Designing a Minibinder for a Bacteroidales Ferric Uptake Regulator

An alanine on one helix of this Fur family transcriptional regulator from Bacteroidales offered little more than a methyl group, yet five side chains of an 80-residue starting minibinder gathered around it. All structures and outcomes described here were computed, and none came from an assay.

Target sequence: MHLDISDEQVLDNAGIRVTAVRLLIWRKVRHDFSDAFSLADLETALPTVDRSTIFRTLTLLTDAHLLHGIDDGSGSQKYCVCHLDDTRHCHGHVHLTCRKCHRTYCLNNVRIPAVPLPAGFQIEEAEYIIKGICPQCSERDS

Starting binder sequence: MSKALRLLLLAEREGFSERLIELLIEYIAAKEEELGGDEDVDVDDIDLAELRRFFRRRGYRNARRNIRRLKEAFRRVRAQ

Modelled complex:
Amino acid sequence: MHLDISDEQVLDNAGIRVTAVRLLIWRKVRHDFSDAFSLADLETALPTVDRSTIFRTLTLLTDAHLLHGIDDGSGSQKYCVCHLDDTRHCHGHVHLTCRKCHRTYCLNNVRIPAVPLPAGFQIEEAEYIIKGICPQCSERDS
Amino acid sequence: MSKALRLLLLAEREGFSERLIELLIEYIAAKEEELGGDEDVDVDDIDLAELRRFFRRRGYRNARRNIRRLKEAFRRVRAQ
Repeated sequence: MHLDISDEQVLDNAGIRVTAVRLLIWRKVRHDFSDAFSLADLETALPTVDRSTIFRTLTLLTDAHLLHGIDDGSGSQKYCVCHLDDTRHCHGHVHLTCRKCHRTYCLNNVRIPAVPLPAGFQIEEAEYIIKGICPQCSERDS
Repeated sequence: MSKALRLLLLAEREGFSERLIELLIEYIAAKEEELGGDEDVDVDDIDLAELRRFFRRRGYRNARRNIRRLKEAFRRVRAQ
């Protein structure tokens, strides 16, 4: 099922020159991953694409604010797809790591609370990770 | 947009199977990597015999009929 905007058009709107490998990776992350994913997850899903090409493309997509990186404590760099209504900058969002299934969800409608900092510190990026139980795992506890 | 990407979008619009579209994307992406990853693949450089062998190695069984459809799509993209 397609989203509201075609995969190619999203790349073009973000100023990314559309190539077949970029389209392949973008289609995969946009449609086949519902949660945070790693470089290793993509290597498994796209075995014909070199790891370096995947890494460079993930970097490109992150720089264009189509993905954002997260550190969920697993030791691996993770990424989430930004919603298209987060225009030029993917704002910091709350993430939840489920203690039962261990997936990390990007809660795109939940903003990181404002945190006042001591004088001289500047916020460039904030991550807010909740440890909890996702709806699917909560339903299975019945 | 490169002519190779126009071919992909034309094939998608013309109702080619999702499997064939994925394989075509993979093939063109591999050719892009031969060019350093930032260069457009010239549709005139796509060898249809090589493409058919690529599909067959991935288990795509209807390659002959679909290669003819792709060849016609190639001609339409070239004419633009």

That alanine, target A20, lay near target V21 and L24, with R17 and T48 to D50 on nearby loops. The binder approached with its first two helices and the following loop. Each design altered the baseline, meaning the best binder up to that point.

Due to D40->P, in that binder loop, the predicted interaction was reinforced. Aspartate had formed a salt bridge with target R17, whereas proline packed against R17 and T19, and binder E39 took over the bridge. Proline restricts the backbone and may have steadied the loop. The change was kept.

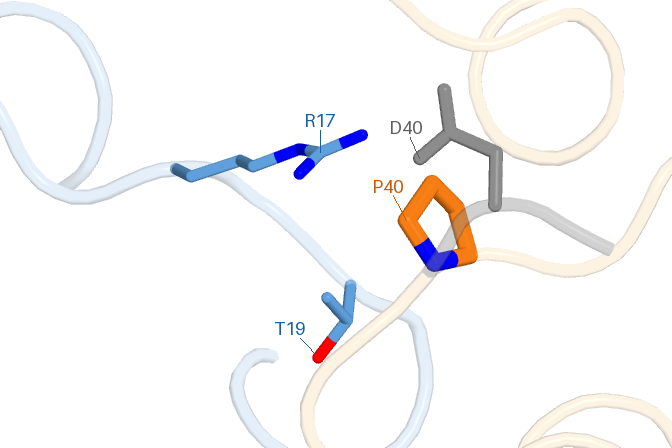
D40->P beside target R17 and T19, with the old side chain gray, the new one orange and target residues blue. In every panel, a dashed line is a polar contact in that particular model; a bond that most other predictions lack is treated as absent in the text.

Predicted binding strength for the I25->L variant, in binder helix 2, seemed higher than for the baseline. Isoleucine had touched target L24 and R27; leucine lay against A20 and L24, while binder L5 regained T19 and A20. Branching farther from the backbone probably suited this nonpolar patch. Leucine joined the baseline.

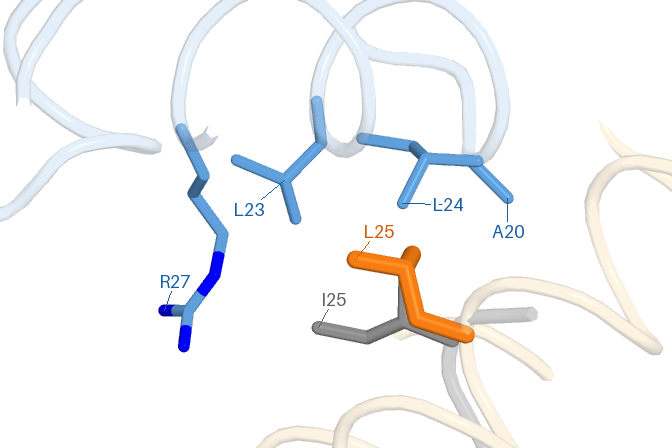
I25->L with target A20, L23, L24 and R27.

With A29->W, one turn along, affinity was expected to decrease sharply. Alanine had nestled against target A20 and V21, and tryptophan yielded no reliable bound arrangement. Its large ring presumably could not fit where the helices met.

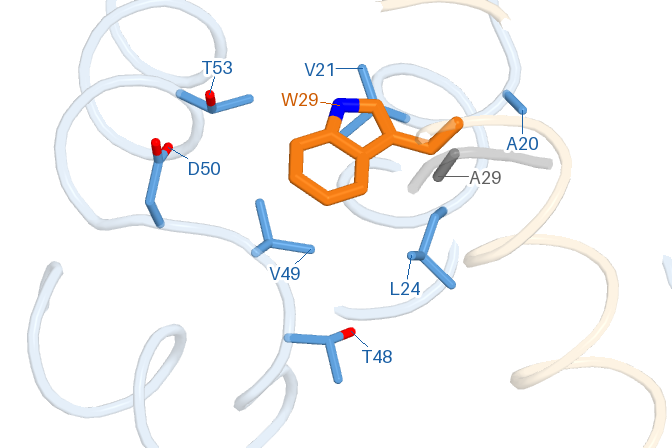
A29->W with target A20, V21, L24, T48, V49, D50 and T53.

Consider A29->S with E32->T, which greatly worsened predicted binding. Again the binder could not be placed with confidence. Serine put a hydroxyl at a nonpolar contact, and threonine was probably too short to replace glutamate's hydrogen bonds to the backbone of target A20 and V21. Either change could have been responsible.

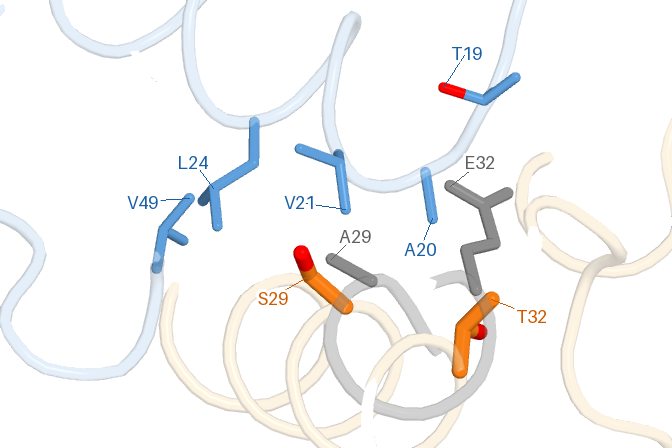
A29->S and E32->T with target T19, A20, V21, L24 and V49.

Versus the baseline, the design with E12->K and D38->N was predicted to be about as good a binder. In helix 1, E12 had lacked a steady partner; lysine paired with target E8 but approached the positive R27. In the loop, asparagine gave up a salt bridge to target R56. The binder shifted, gains and losses perhaps cancelled, and neither change was kept.

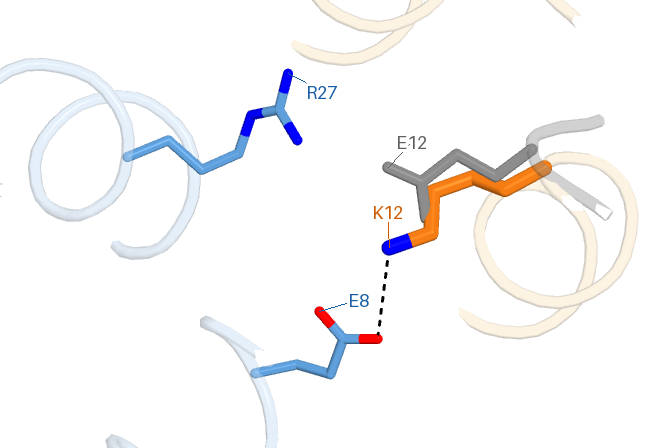
E12->K with target E8 and R27.

Due to E22->Y and E33->Q, both in helix 2, the modelled interaction was strengthened. Tyrosine packed on target L24, where glutamate had made no lasting contact. Glutamine removed a negative charge beside target D50 and exchanged a hydrogen bond to T53 for bonds to the backbone of T48 and D50. Binder E26 also gained a hydrogen bond to target T48, although two loop salt bridges disappeared. Both changes were carried forward, their separate contributions unknown.

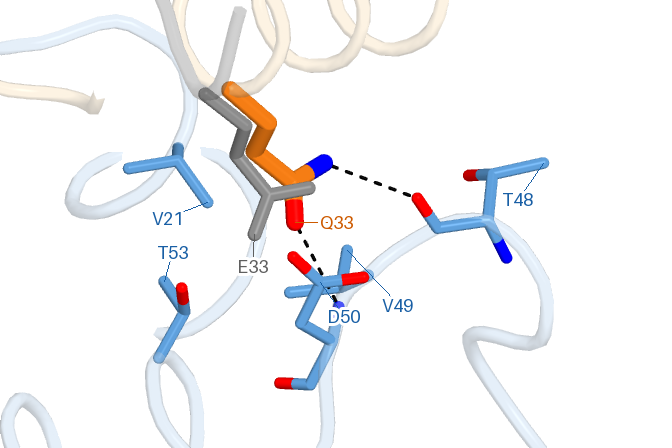
E33->Q with target V21, T48, V49, D50 and T53.

Predicted binding strength for the reversal L25->I seemed far lower than for the baseline. Leucine by now touched target A20, L23 and L24, but isoleucine reached only L24, and binder E26 lost its hold on target T48. The side chains are isomers, so shape was the likely cause.

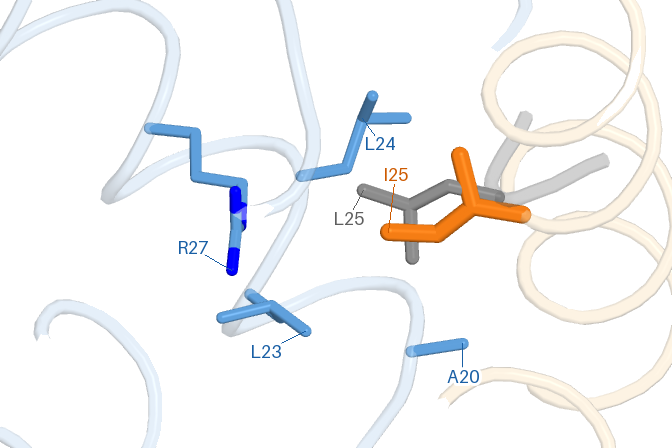
L25->I with target A20, L23, L24 and R27.

With L5->V, in helix 1, affinity was expected to stay about the same. The shorter side chain lost target V18 but still met T19 and A20, which apparently sufficed. The baseline kept leucine.

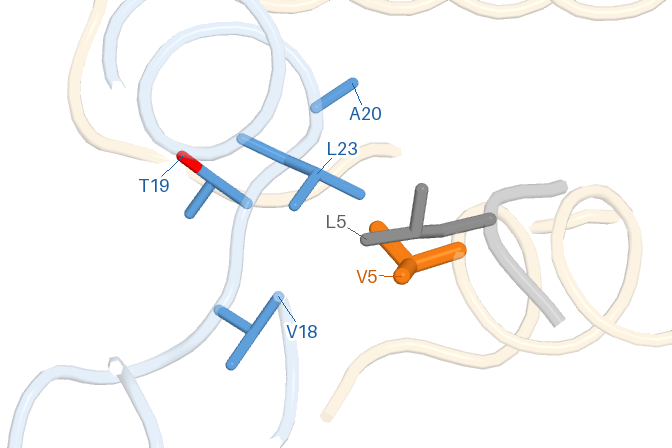
L5->V with target V18, T19, A20 and L23.

Consider L35->G, late in helix 2, which made predicted binding much worse. Neither residue consistently touched the target, yet binder helix 1 moved toward target L3 and lost contacts with E8, T19 and A20. Glycine favors helices poorly and may have loosened the binder's own structure.

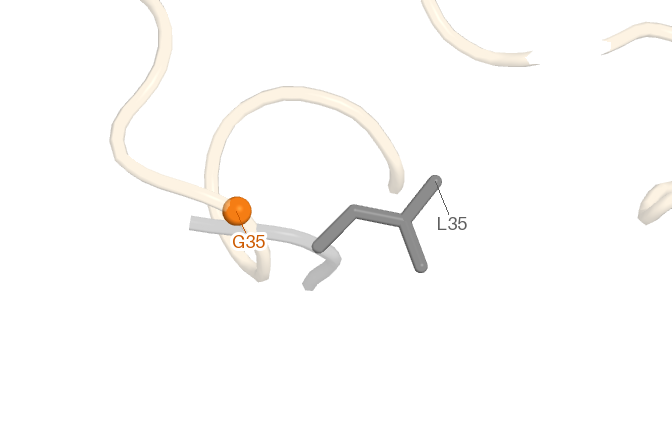
L35->G, with no target residue near enough to be drawn.

Versus the baseline, the design with E26->P and G37->D was predicted to be a far weaker binder. Proline touched target L24 but surrendered the hydrogen bond to T48, and binder Y22 lost L24. In the loop, aspartate added a salt bridge to target R56. Proline may have distorted helix 2, though losing the loop's flexible glycine could also have mattered.

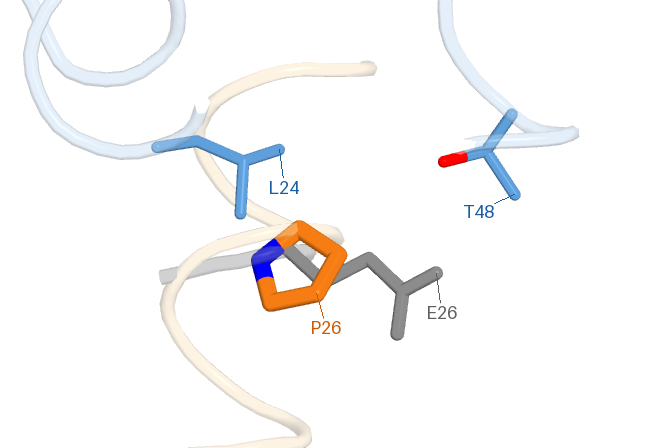
E26->P with target L24 and T48.

Due to M1->L and F74->K, the computed interaction barely changed. Leucine packed on target V18 as methionine had, one nonpolar side chain replacing another, and position 74 in helix 4 stayed off the interface. Neither change was adopted.

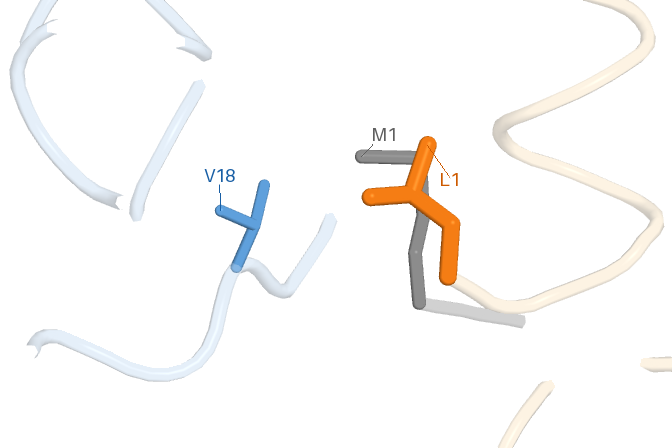
M1->L beside target V18.

Predicted binding strength for the I21->V variant seemed level with the baseline. Both side chains only grazed target R27 from helix 2, so removing one carbon probably cost little. Isoleucine stayed.

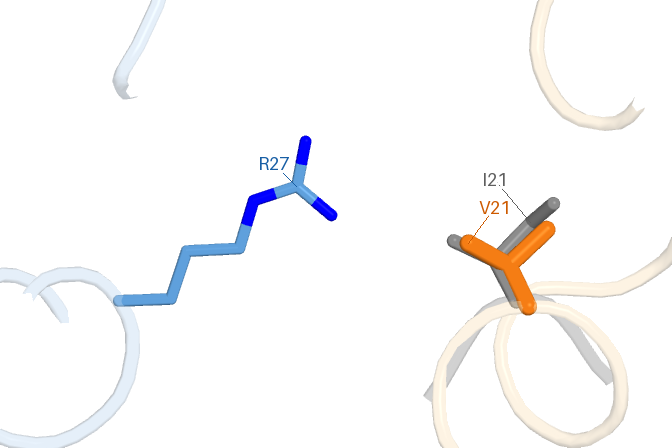
I21->V beside target R27.

With Y60->H, in a binder loop, affinity was expected to decrease. Neither ring made a lasting contact with the target, so the interface offered no explanation.

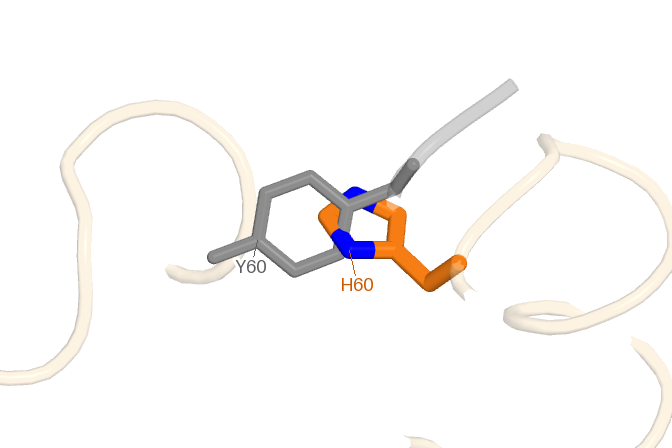
Y60->H, with no target residue near enough to be drawn.

Consider L25->A, which severely weakened predicted binding. Alanine lost target L23 and only brushed A20 and L24. Binder L5 also lost target A20, and binder E26 its hydrogen bond to T48. Like isoleucine, alanine seemed unable to fill the space as leucine did.

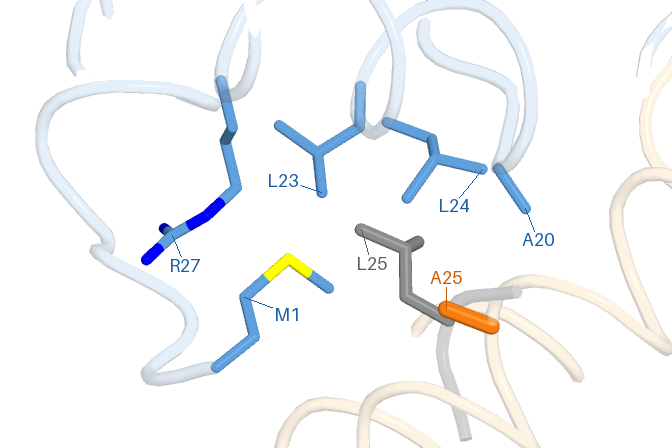
L25->A with target M1, A20, L23, L24 and R27.

Versus the baseline, the E18->W variant was probably the weaker binder in the model. This helix 2 glutamate had paired with target R27 in the starting design but no longer did so steadily, and tryptophan found no stable partner. The contacts left the decline unexplained.

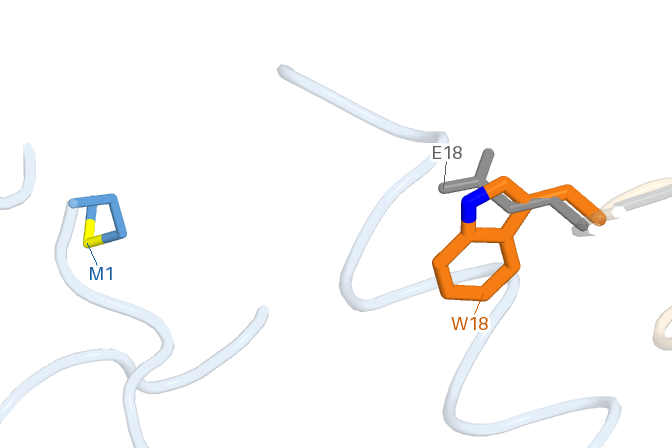
E18->W near target M1.

Due to L35->G combined with R58->N, the predicted interaction was undermined. Arginine in helix 3 had just grazed target T48, and asparagine made no steady contact. Binder L5 slipped off target T19 and A20, as it had with glycine alone, suggesting the same indirect disturbance.

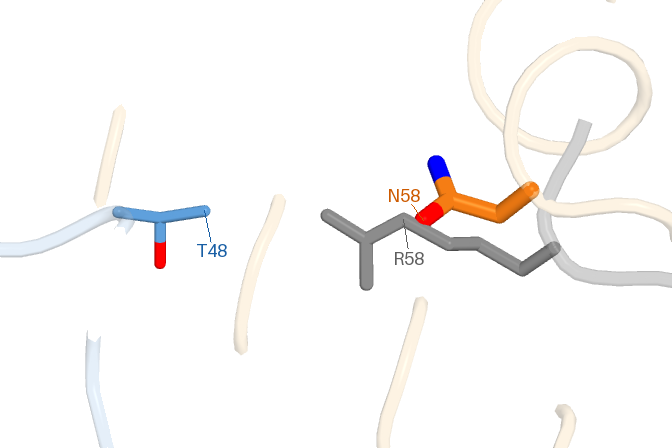
R58->N near target T48.

Predicted binding strength for the design with L5->V and L51->A seemed comparable to the baseline. Valine retained only target T19 of leucine's three partners, and position 51 in helix 3 had no steady target contact either way. Position 5 again appeared tolerant of trimming, and the baseline stood.

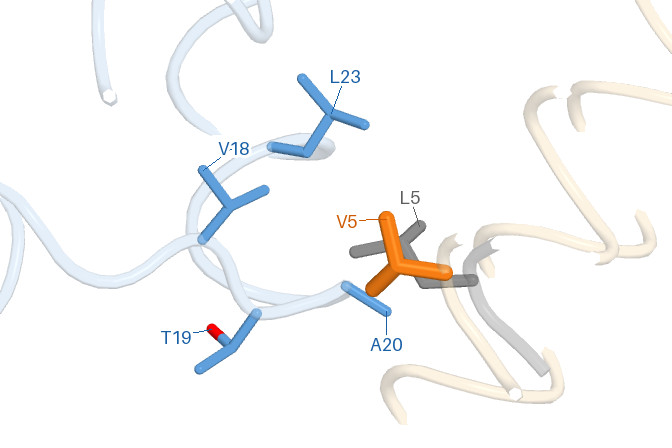
L5->V with target V18, T19, A20 and L23.

The best design overall carried D40->P, I25->L, E22->Y and E33->Q. It was predicted to bind far better than the starting design, with a confidently modelled interface.

Final binder sequence: MSKALRLLLLAEREGFSERLIYLLLEYIAAKEQELGGDEPVDVDDIDLAELRRFFRRRGYRNARRNIRRLKEAFRRVRAQ

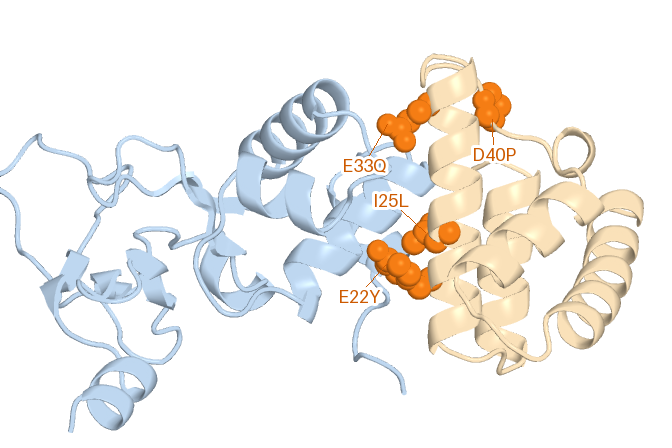
The final complex, with the target pale blue, the binder pale orange and side chains that differ from the start as orange spheres.

The predictions favored a binder whose second helix fitted closely over target A20, V21, L23 and L24. That meant leucine at binder position 25, a small nonpolar residue at 29, and I28 alongside target A20. Polar side chains framed this patch: binder E32 bonded to the backbone of target A20 and V21, E26 to T48, and the neutral Q33 to the backbone of T48 and D50. Q33 was favored together with Y22, which covered target L24, and proline was preferred to aspartate at 40. Binder positions 1, 5 and 21 tolerated similar nonpolar side chains.

The predictions argued against isoleucine or alanine at 25, bulk at 29 and glycine at 35, and against the pairs A29->S with E32->T and E26->P with G37->D. They also disfavored E18->W and Y60->H, for reasons the contacts did not reveal. New salt bridges at the rim did not guarantee better predicted binding, which appeared to depend more on a close fit around target A20.